# Mutating a nanobody against a peptidase M15A domain protein

The target is the Peptidase M15A C-terminal domain-containing protein from Enterobacterales.

Target sequence: MAPTPLSAHFNKEEFACNDGCGGDFDVPPELINILEIARAAFNEPIHINSGFRCVPYNHVVGGATNSFHLKAWAADIVINNVSPKKVYDYFDQTDPDKYGVIEYDTFVHIDVRAIKYHKPLN

Starting nanobody, numbered sequentially along the chain: EVQLVESGGRLVRTGGSLRLSCAASGSGFGTYIMGWFRQAPGKEREVVALINPSGSIAWHADFVKGRFTISRDNAKNTVYLQMNSLKPEDTAVYYCAAISENTKKNYWGQGTQVTVSS

Structure prediction before any mutation:
């Protein structure tokens, strides 16, 4: 099947649930926009390790029952050649009062939640 | 990468029991989320059960809850589906899947047929 573009560099299929369930979802344009801006800022490809998660998948990966991944509002990302700390610092500095941004040792979680939550690995 | 071979599918009577096995070869079995999926003729494939790499967290679909149990034995590179109280609507090809969160690569077996007679 042909890819379903969401923007210049992101296709819907990149955000599909990792278990192959084929569950339907809608990625908010706001999430896509901040990812495109980050991609341009780093001038590097962004890999979506996890986007939408269906309930079964979210459960087995230990996700919260109210995870933003359940409605496709979140992405766990890796930016080519950029450390998770640098990715976290970018979002923390660029959007200091917006979004969920959580640093992990191998990736960064970004979501478009209503109330800011930024947590470094430290 | 991993290759998966399911076994144990057969014809059974309503109310019967069956144990499916999925043997993995290759590397990295203990790092995958493992799952059982099924597909009946003319229907979309659906998730039956998932289990995390350590085996400590499992999920089962509501339509099989209390009847089917997923488990894994990482020493034997094998995942199981214990199927009890079988119903005709459980008739399907059952597929084993290995899911790599890090690489977004999924590996599938060729399936094993389960047929439940009235």
């Amino acid at each position: 099947m042909a890819p379903t573009p969401l923007s210049a560099h992101f296709n819907k299929e990149e955000f599909a649930c990792n278990d192959g369930c084929g569950g339907d979802f809608d990625v908010p344009p706001e999430l896509i926009n901040i990812l495109e801006i980050a991609r341009a800022a780093f001038n590097e490809p962004i890999h979506i390790n996890s986007g939408f998660r269906c309930v079964p998948y979210n459960h087995v990966v230990g996700g919260a029952t109210n995870s933003f991944h359940l409605k496709a509002w979140a992405a766990d990302i890796v930016i080519n050649n950029v450390s998770p700390k640098k990715v976290y610092d970018y979002f923390d500095q660029t959007d200091p009062d917006k979004y969920g941004v959580i640093e992990y040792d191998t990736f960064v979680h970004i979501d478009v939640r209503a109330i800011k939550y930024h947590k470094p690995l430290n | 990468e991993v290759q998966l071979v399911e076994s144990g599918g057969r014809l059974v009577r309503t109310g019967g029991s069956l144990r499916l096995s999925c043997a993995a070869s290759g590397s990295g079995f203990g790092t995958y989320i493992m799952g059982w999926f099924r597909q009946a003729p003319g229907k979309e494939r659906e998730v039956v059960a998932l289990i995390n790499p350590s085996g400590s967290i499992a999920w089962h679909a509501d339509f099989v809850k209390g009847r089917f149990t997923i488990s894994r034995d990482n020493a034997k590179n094998t995942v199981y589906l214990q199927m009890n109280s079988l119903k005709p609507e459980d008739t399907a090809v059952y597929y084993c899947a290995a899911i790599s969160e890090n690489t977004k690569k999924n590996y599938w077996g060729q399936g094993t047929q389960v047929t439940v007679s009235s």

All structures here are computer models, and the effects on binding are predicted from them rather than measured.

## 1. p.Trp59Val

The p.Trp59Val mutant is predicted to bind about as strongly as the starting design, which is the first reference. In the binder's CDR2 loop, Trp59 lies against Pro56 and His59 of a target helix. Valine keeps both contacts and adds target Val60, while binder Val47 meets target Pro56. A large aromatic ring seems unnecessary here, but the mutation is not kept.

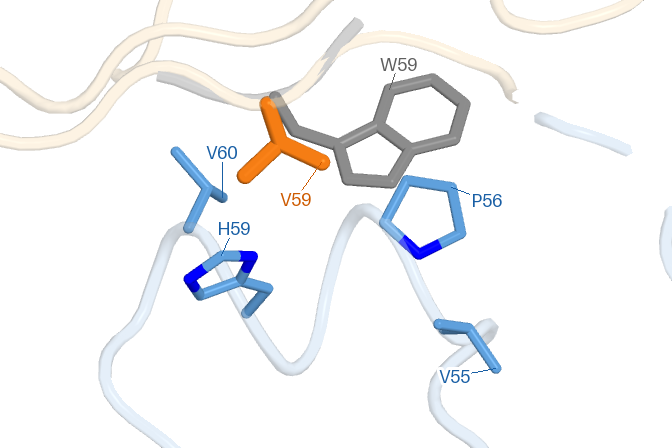
Mutation p.Trp59Val, with the old side chain gray, the new one orange, and target Val55, Pro56, His59 and Val60 blue. Here and below, any dashes link polar atoms that lie close in one sampled model; the text follows the consensus of the predictions, so the two can differ.

## 2. p.Ile33Met

With p.Ile33Met, the binder's predicted hold on the target loosens greatly. Ile33, in CDR1, rests on target Tyr57 and Val60, whereas the mutant cannot be placed reliably. Methionine is also hydrophobic, but its flexible chain may support the helix less firmly. Ile33 stays.

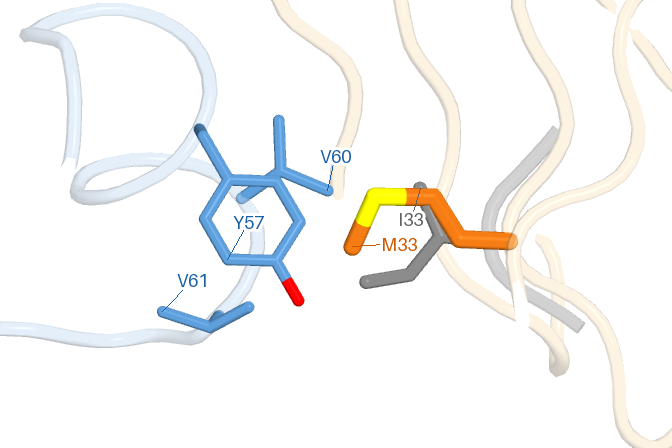
Mutation p.Ile33Met beside target Tyr57, Val60 and Val61.

## 3. p.Ile33Asn and p.Asn52Ser

Where p.Ile33Asn and p.Asn52Ser are made together, predicted affinity falls steeply. The first puts a polar amide where isoleucine covers target Tyr57 and Val60; the second shortens a CDR2 residue that grazes Val60. No dependable pose emerges. Lost hydrophobic packing is a plausible cause, but the effects cannot be separated, and both mutations are dropped.

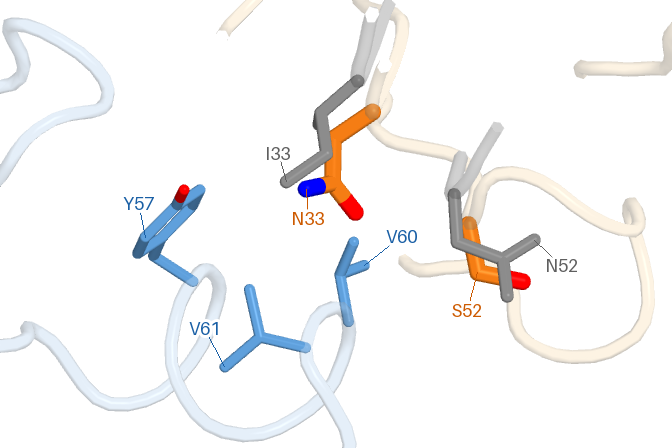
Mutations p.Ile33Asn and p.Asn52Ser with target Tyr57, Val60 and Val61.

## 4. p.Lys104Tyr and p.Asn106Tyr

Introducing p.Lys104Tyr and p.Asn106Tyr into CDR3 sharply lowers the computed affinity. In the reference, Lys104 hydrogen-bonds to the backbone of target Glu14 and leans on target Asn49, while Asn106 bonds to the backbone of target Asn18. The mutant's position is uncertain, but bulky rings may be unable to reproduce these polar links. Neither is kept.

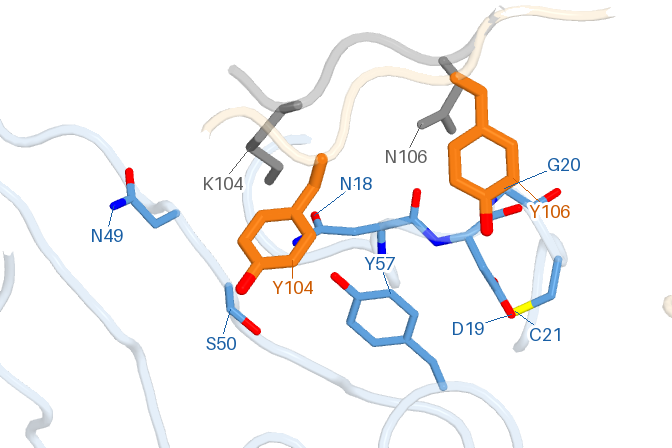
The p.Lys104Tyr, p.Asn106Tyr mutant laid onto the reference pose, near target Asn18, Asp19, Asn49 and Tyr57.

## 5. p.Ile33Tyr

For p.Ile33Tyr, the modelled interface binds about as well as before. Tyrosine keeps isoleucine's contact with target Val60 and trades target Tyr57 for Val61, apparently an even exchange. Since a ring is tolerated, size alone cannot explain the methionine result. The reference is unchanged.

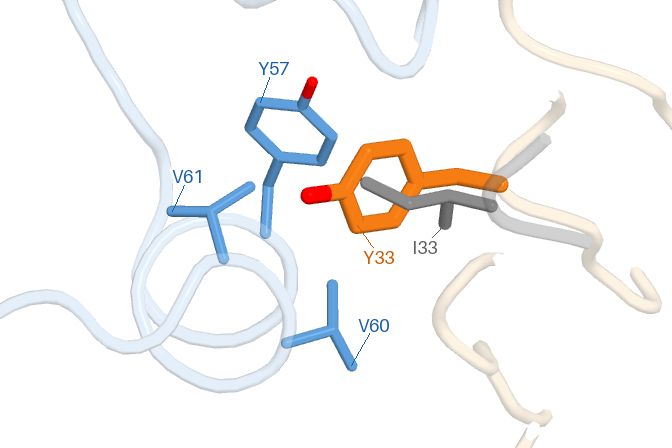
Mutation p.Ile33Tyr beside target Tyr57, Val60 and Val61.

## 6. p.Glu101Met

Assessed for binding to the target, p.Glu101Met is predicted to be stronger than the reference. Glu101, in CDR3, only skims target Asn18, Asn49, Tyr57 and Val61. Met101 settles against Val61 and makes a backbone hydrogen bond to Asn18.

Nearby, binder Asn102 gains a backbone bond to target His47 and binder Lys104 meets target Glu14 and Ala16, although framework Phe37 leaves target Asp19. A nonpolar side chain against valine may help seat the whole loop. This mutant becomes the reference.

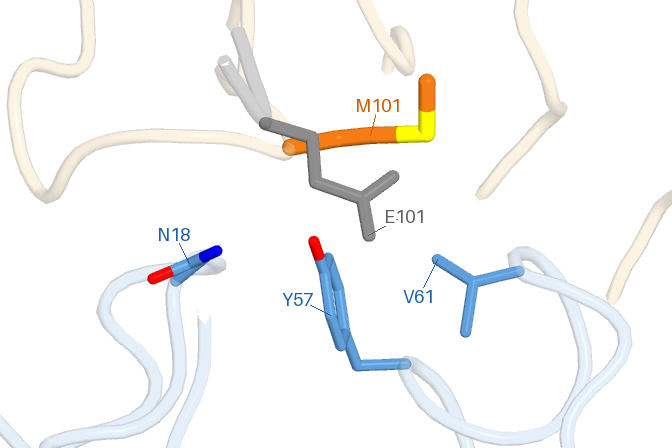
Mutation p.Glu101Met with target Asn18, Tyr57 and Val61.

## 7. p.Met101Glu and p.Thr103Ser

With p.Met101Glu and p.Thr103Ser, the predicted hold is essentially unchanged. The restored glutamate now rests on target Val61 and makes backbone hydrogen bonds to target Asn18 and Tyr57. Binder Ser100 also gains a backbone bond to Tyr57, while binder Lys104 loses its packing against target Glu14.

Ser103, like threonine, hardly reaches the target, but it may let the loop settle without methionine. The reference retains Met101 and Thr103.

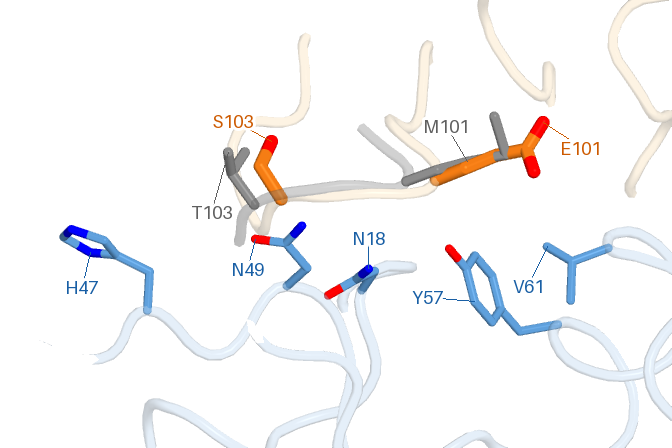
Mutations p.Met101Glu and p.Thr103Ser with target Asn18, His47, Asn49, Tyr57 and Val61.

## 8. p.Asn102Thr

Where p.Asn102Thr is made, predicted affinity climbs. Both residues make a backbone hydrogen bond to His47 and lie against Asn49, on a target strand, and binder Lys104 loses a bond to the backbone of target Ile48. These contacts do not explain the gain, though β-branched threonine may steady CDR3. Thr102 joins Met101 in the reference.

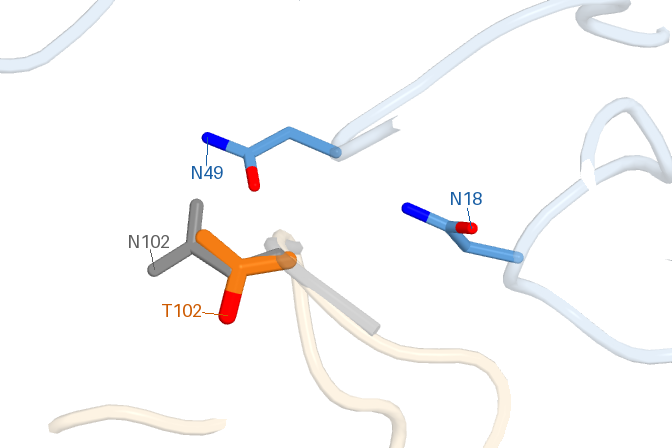
Mutation p.Asn102Thr beside target Asn18 and Asn49.

## 9. p.Ile51Tyr and p.Ala58His

Introducing p.Ile51Tyr and p.Ala58His into CDR2 greatly lowers the expected affinity. Binder residue 51 still only brushes target Val60, and residue 58 keeps its backbone hydrogen bond to target His59. Binder Asn52 even gains a bond to the Val60 backbone. The contacts leave the loss unexplained; strain within the binder is one possibility. The pair is discarded.

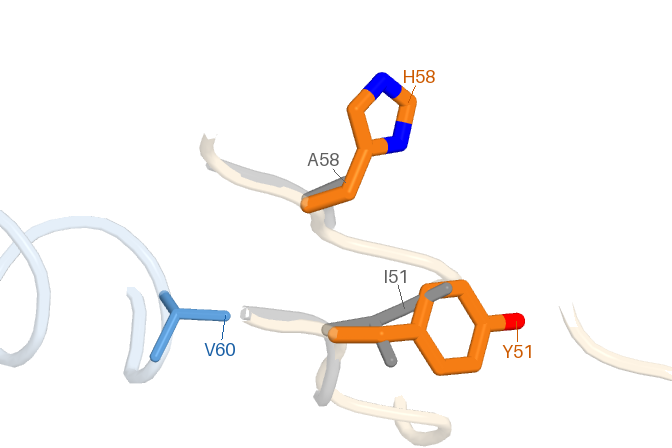
Mutations p.Ile51Tyr and p.Ala58His with target Val60.

## 10. p.Ile51Leu

For p.Ile51Leu, the interface is predicted to bind much as the reference does. Leucine preserves the size and hydrophobicity of isoleucine, along with its marginal contact with target Val60. Ile51 stays.

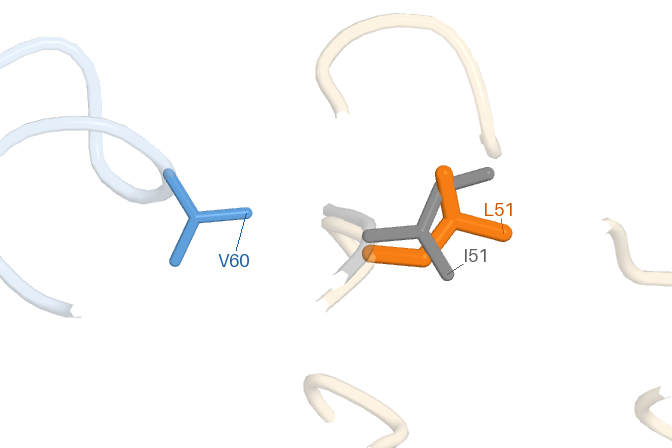
Mutation p.Ile51Leu near target Val60.

## 11. p.Ser100Asp

The p.Ser100Asp mutant is computed to bind far less strongly than the reference. Ser100, in CDR3, lightly touches target Asn18 and Tyr57, while aspartate finds no stable partner.

Binder Met101 loses its backbone bond to Asn18, and binder Asn52 and Ile57 come away from target Val60. New contacts, from binder Val47 to target Pro56 and binder Lys104 to target Ile48, do not compensate. An unpaired charge may disturb the seating of both loops. Ser100 is retained.

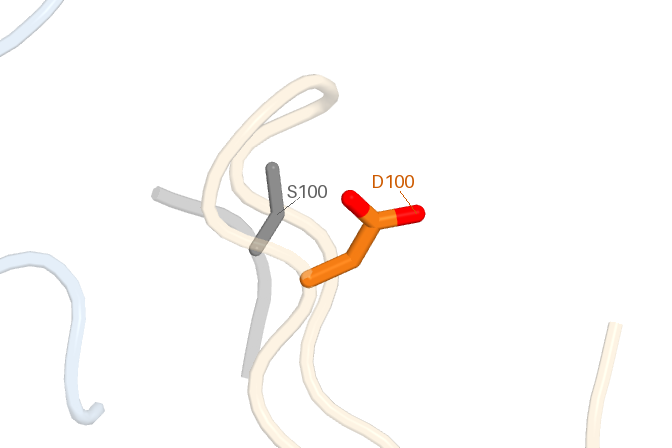
Mutation p.Ser100Asp, with no target residue close enough to be drawn.

## 12. p.Ile51Tyr and p.Asn52Phe

With p.Ile51Tyr and p.Asn52Phe, the modelled hold loosens severely. In the reference, Asn52 sits against target Val60, which Ile51 scarcely reaches. The mutant has no trustworthy pose, perhaps because adjacent aromatic rings crowd CDR2. Tyr51 is shared with mutant 9, making it a suspect without isolating its effect. Neither mutation is kept.

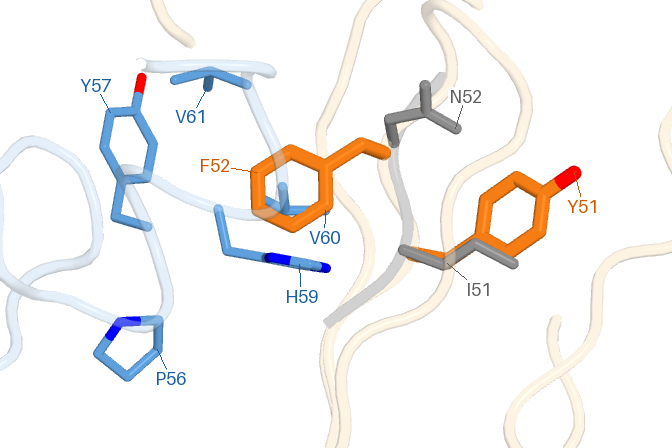
The p.Ile51Tyr, p.Asn52Phe mutant laid onto the reference pose, with target Pro56, Tyr57, His59, Val60 and Val61.

## 13. p.Ile51Met

Where p.Ile51Met is made, predicted affinity is roughly preserved. Methionine, like isoleucine and leucine, only grazes target Val60. The position seems to accept nonaromatic hydrophobic residues of similar volume, and the reference stands.

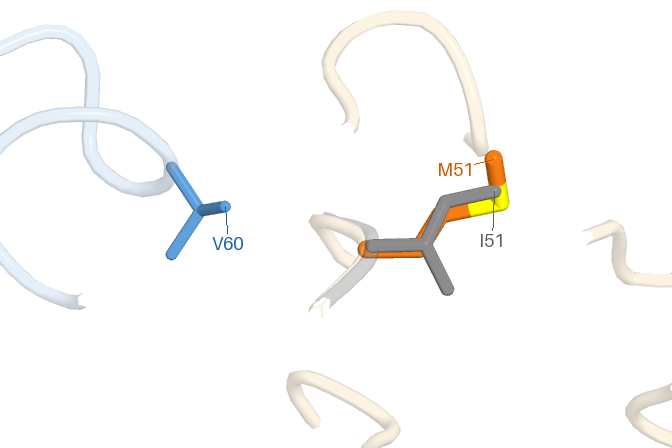
Mutation p.Ile51Met near target Val60.

## 14. p.Ala58Tyr

Introducing p.Ala58Tyr keeps the computed affinity about level. The hydrogen bond to target His59 persists, as a backbone interaction can when the side chain changes. Tolerance of this ring casts further suspicion on Tyr51 in mutant 9, although histidine need not behave like tyrosine. Ala58 remains.

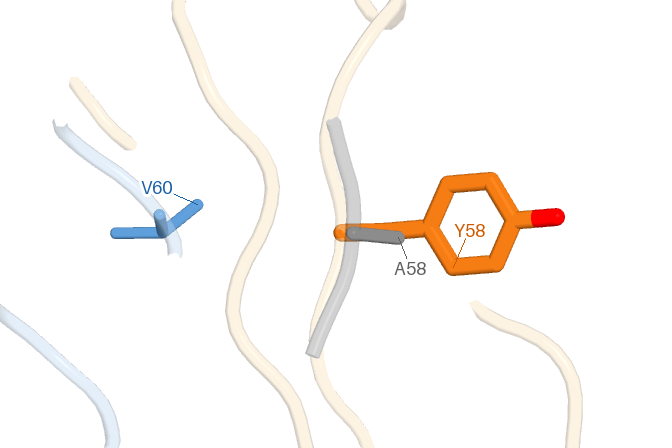
Mutation p.Ala58Tyr near target Val60.

## 15. p.Asn52Tyr and p.Ile57Met

For the mutant combining p.Asn52Tyr and p.Ile57Met, the interface is predicted to bind far worse. Both original residues press against target Val60, and Ile57 also covers target His59. Longer side chains may spoil this close fit, but the mutant cannot be positioned with confidence, and either mutation could be responsible. Both are set aside.

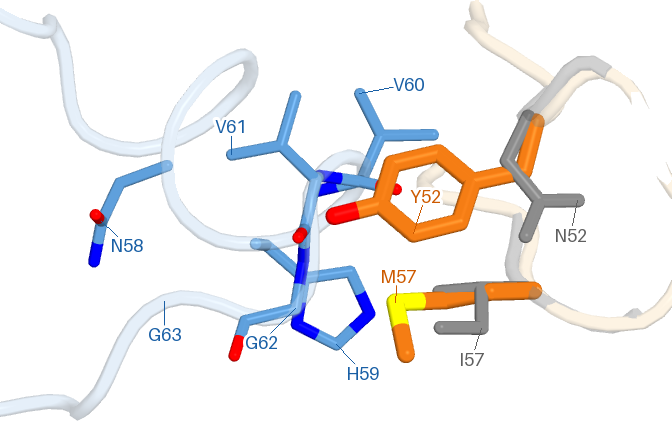
The p.Asn52Tyr, p.Ile57Met mutant laid onto the reference pose, beside target Asn58 through Gly63.

## 16. p.Ile33Val and p.Leu50Phe

The mutant carrying p.Ile33Val and p.Leu50Phe is predicted to bind more strongly than the reference. The smaller Val33 keeps target Val60 but gives up target Tyr57. In CDR2, Phe50 retains leucine's contacts with target Pro56 and Val60 and extends to target Tyr57 and Asp19.

The ring thus bridges the target's helix and a neighbouring loop, possibly using room freed by valine. Neither mutation is tested alone, so the gain belongs to the pair, and both enter the reference.

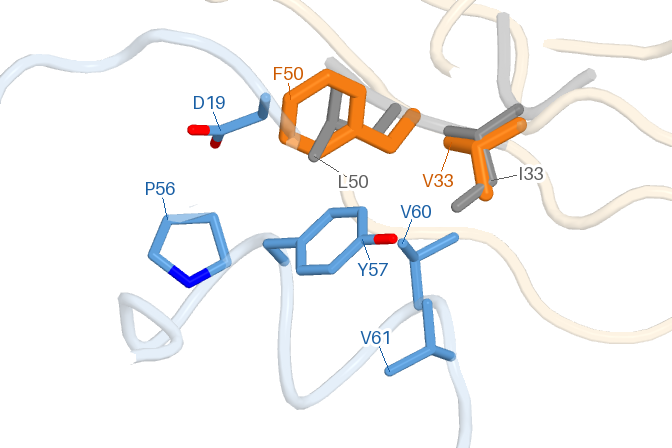
Mutations p.Ile33Val and p.Leu50Phe with target Asp19, Pro56, Tyr57, Val60 and Val61.

## 17. p.Ile57Pro

With p.Ile57Pro, the expected hold weakens drastically. Ile57 lies across target His59 and Val60, whereas the mutant yields no reliable arrangement. Proline has less reach and constrains the backbone, which might also disturb the hydrogen bond made by binder Ala58. Ile57 stays.

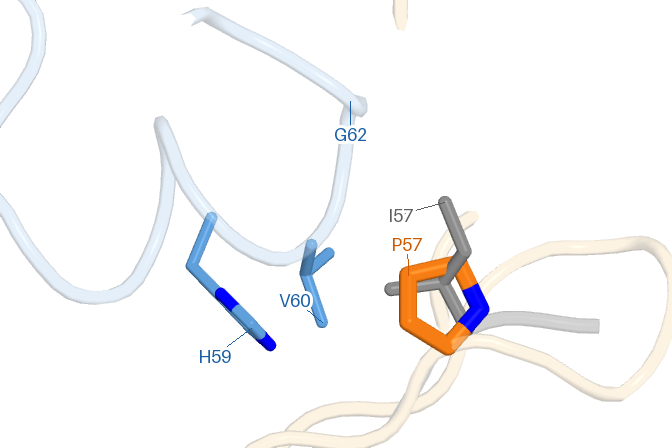
Mutation p.Ile57Pro beside target His59, Val60 and Gly62.

## 18. p.Asn52Ile

Where p.Asn52Ile is made, predicted affinity drops sharply. Asn52 rests on target Val60, so a hydrophobic replacement might seem suitable, yet the mutant has no well-defined pose. Isoleucine's branching may fit poorly, or the amide may help shape CDR2. Asn52 is retained.

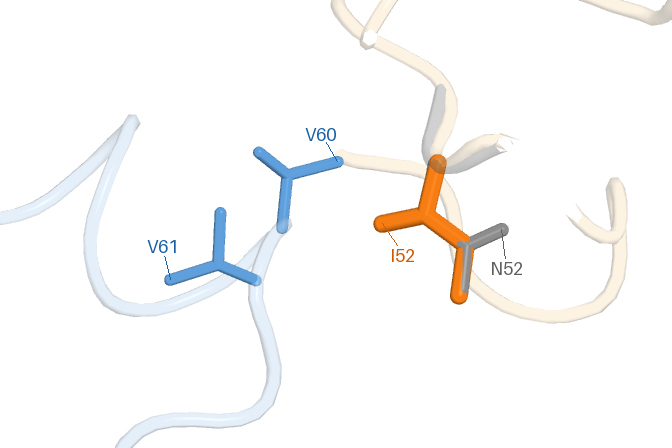
The p.Asn52Ile mutant laid onto the reference pose, with target Val60 and Val61.

## The final design

The best design is mutant 16, which carries p.Ile33Val, p.Leu50Phe, p.Glu101Met and p.Asn102Thr. It is predicted to bind far better than the starting nanobody, and its interface is modelled with confidence.

Final sequence: EVQLVESGGRLVRTGGSLRLSCAASGSGFGTYVMGWFRQAPGKEREVVAFINPSGSIAWHADFVKGRFTISRDNAKNTVYLQMNSLKPEDTAVYYCAAISMTTKKNYWGQGTQVTVSS

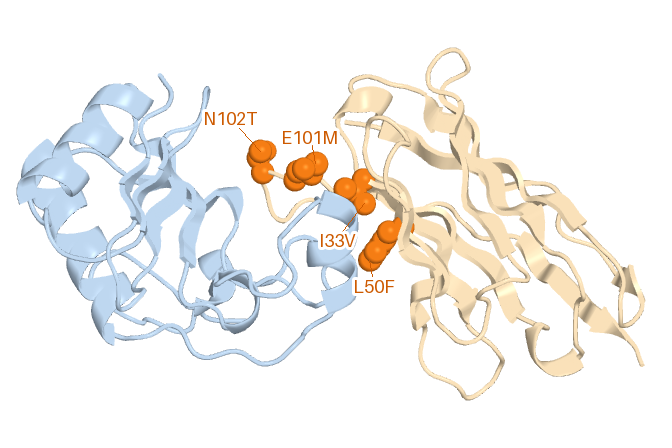
The final complex, with the target pale blue, the binder pale orange and the side chains that differ from the start as orange spheres.

## What this target wants from a binder

Against the target helix from Pro56 to Val61, the predictions favor a closely fitted, mostly hydrophobic surface. On the binder, this means small Val33 paired with aromatic Phe50, branched Ile57, compact polar Asn52, and tryptophan or valine at position 59. Position 58 supplies a backbone hydrogen bond with either alanine or tyrosine.

Along target Glu14 to Asp19 and the His47 to Asn49 strand, they favor a CDR3 that combines packing with hydrogen bonds. Hydrophobic Ile99 covers target Asn18 and Asp19. Binder Met101 and Thr102 make backbone bonds while resting on target Val61 and Asn49 respectively, although glutamate at 101 does about as well alongside Ser103. The binder's polar Lys104 and Asn106 bond to the target backbone.

The predictions argue against methionine at binder position 33, isoleucine at 52, proline at 57 and aspartate at 100. They also disfavor Asn33 with Ser52, tyrosines at both 104 and 106, and every tested pair that places an aromatic ring at 51 or 52. Even a residue with little direct contact can matter, so they favor keeping position 100 small and uncharged.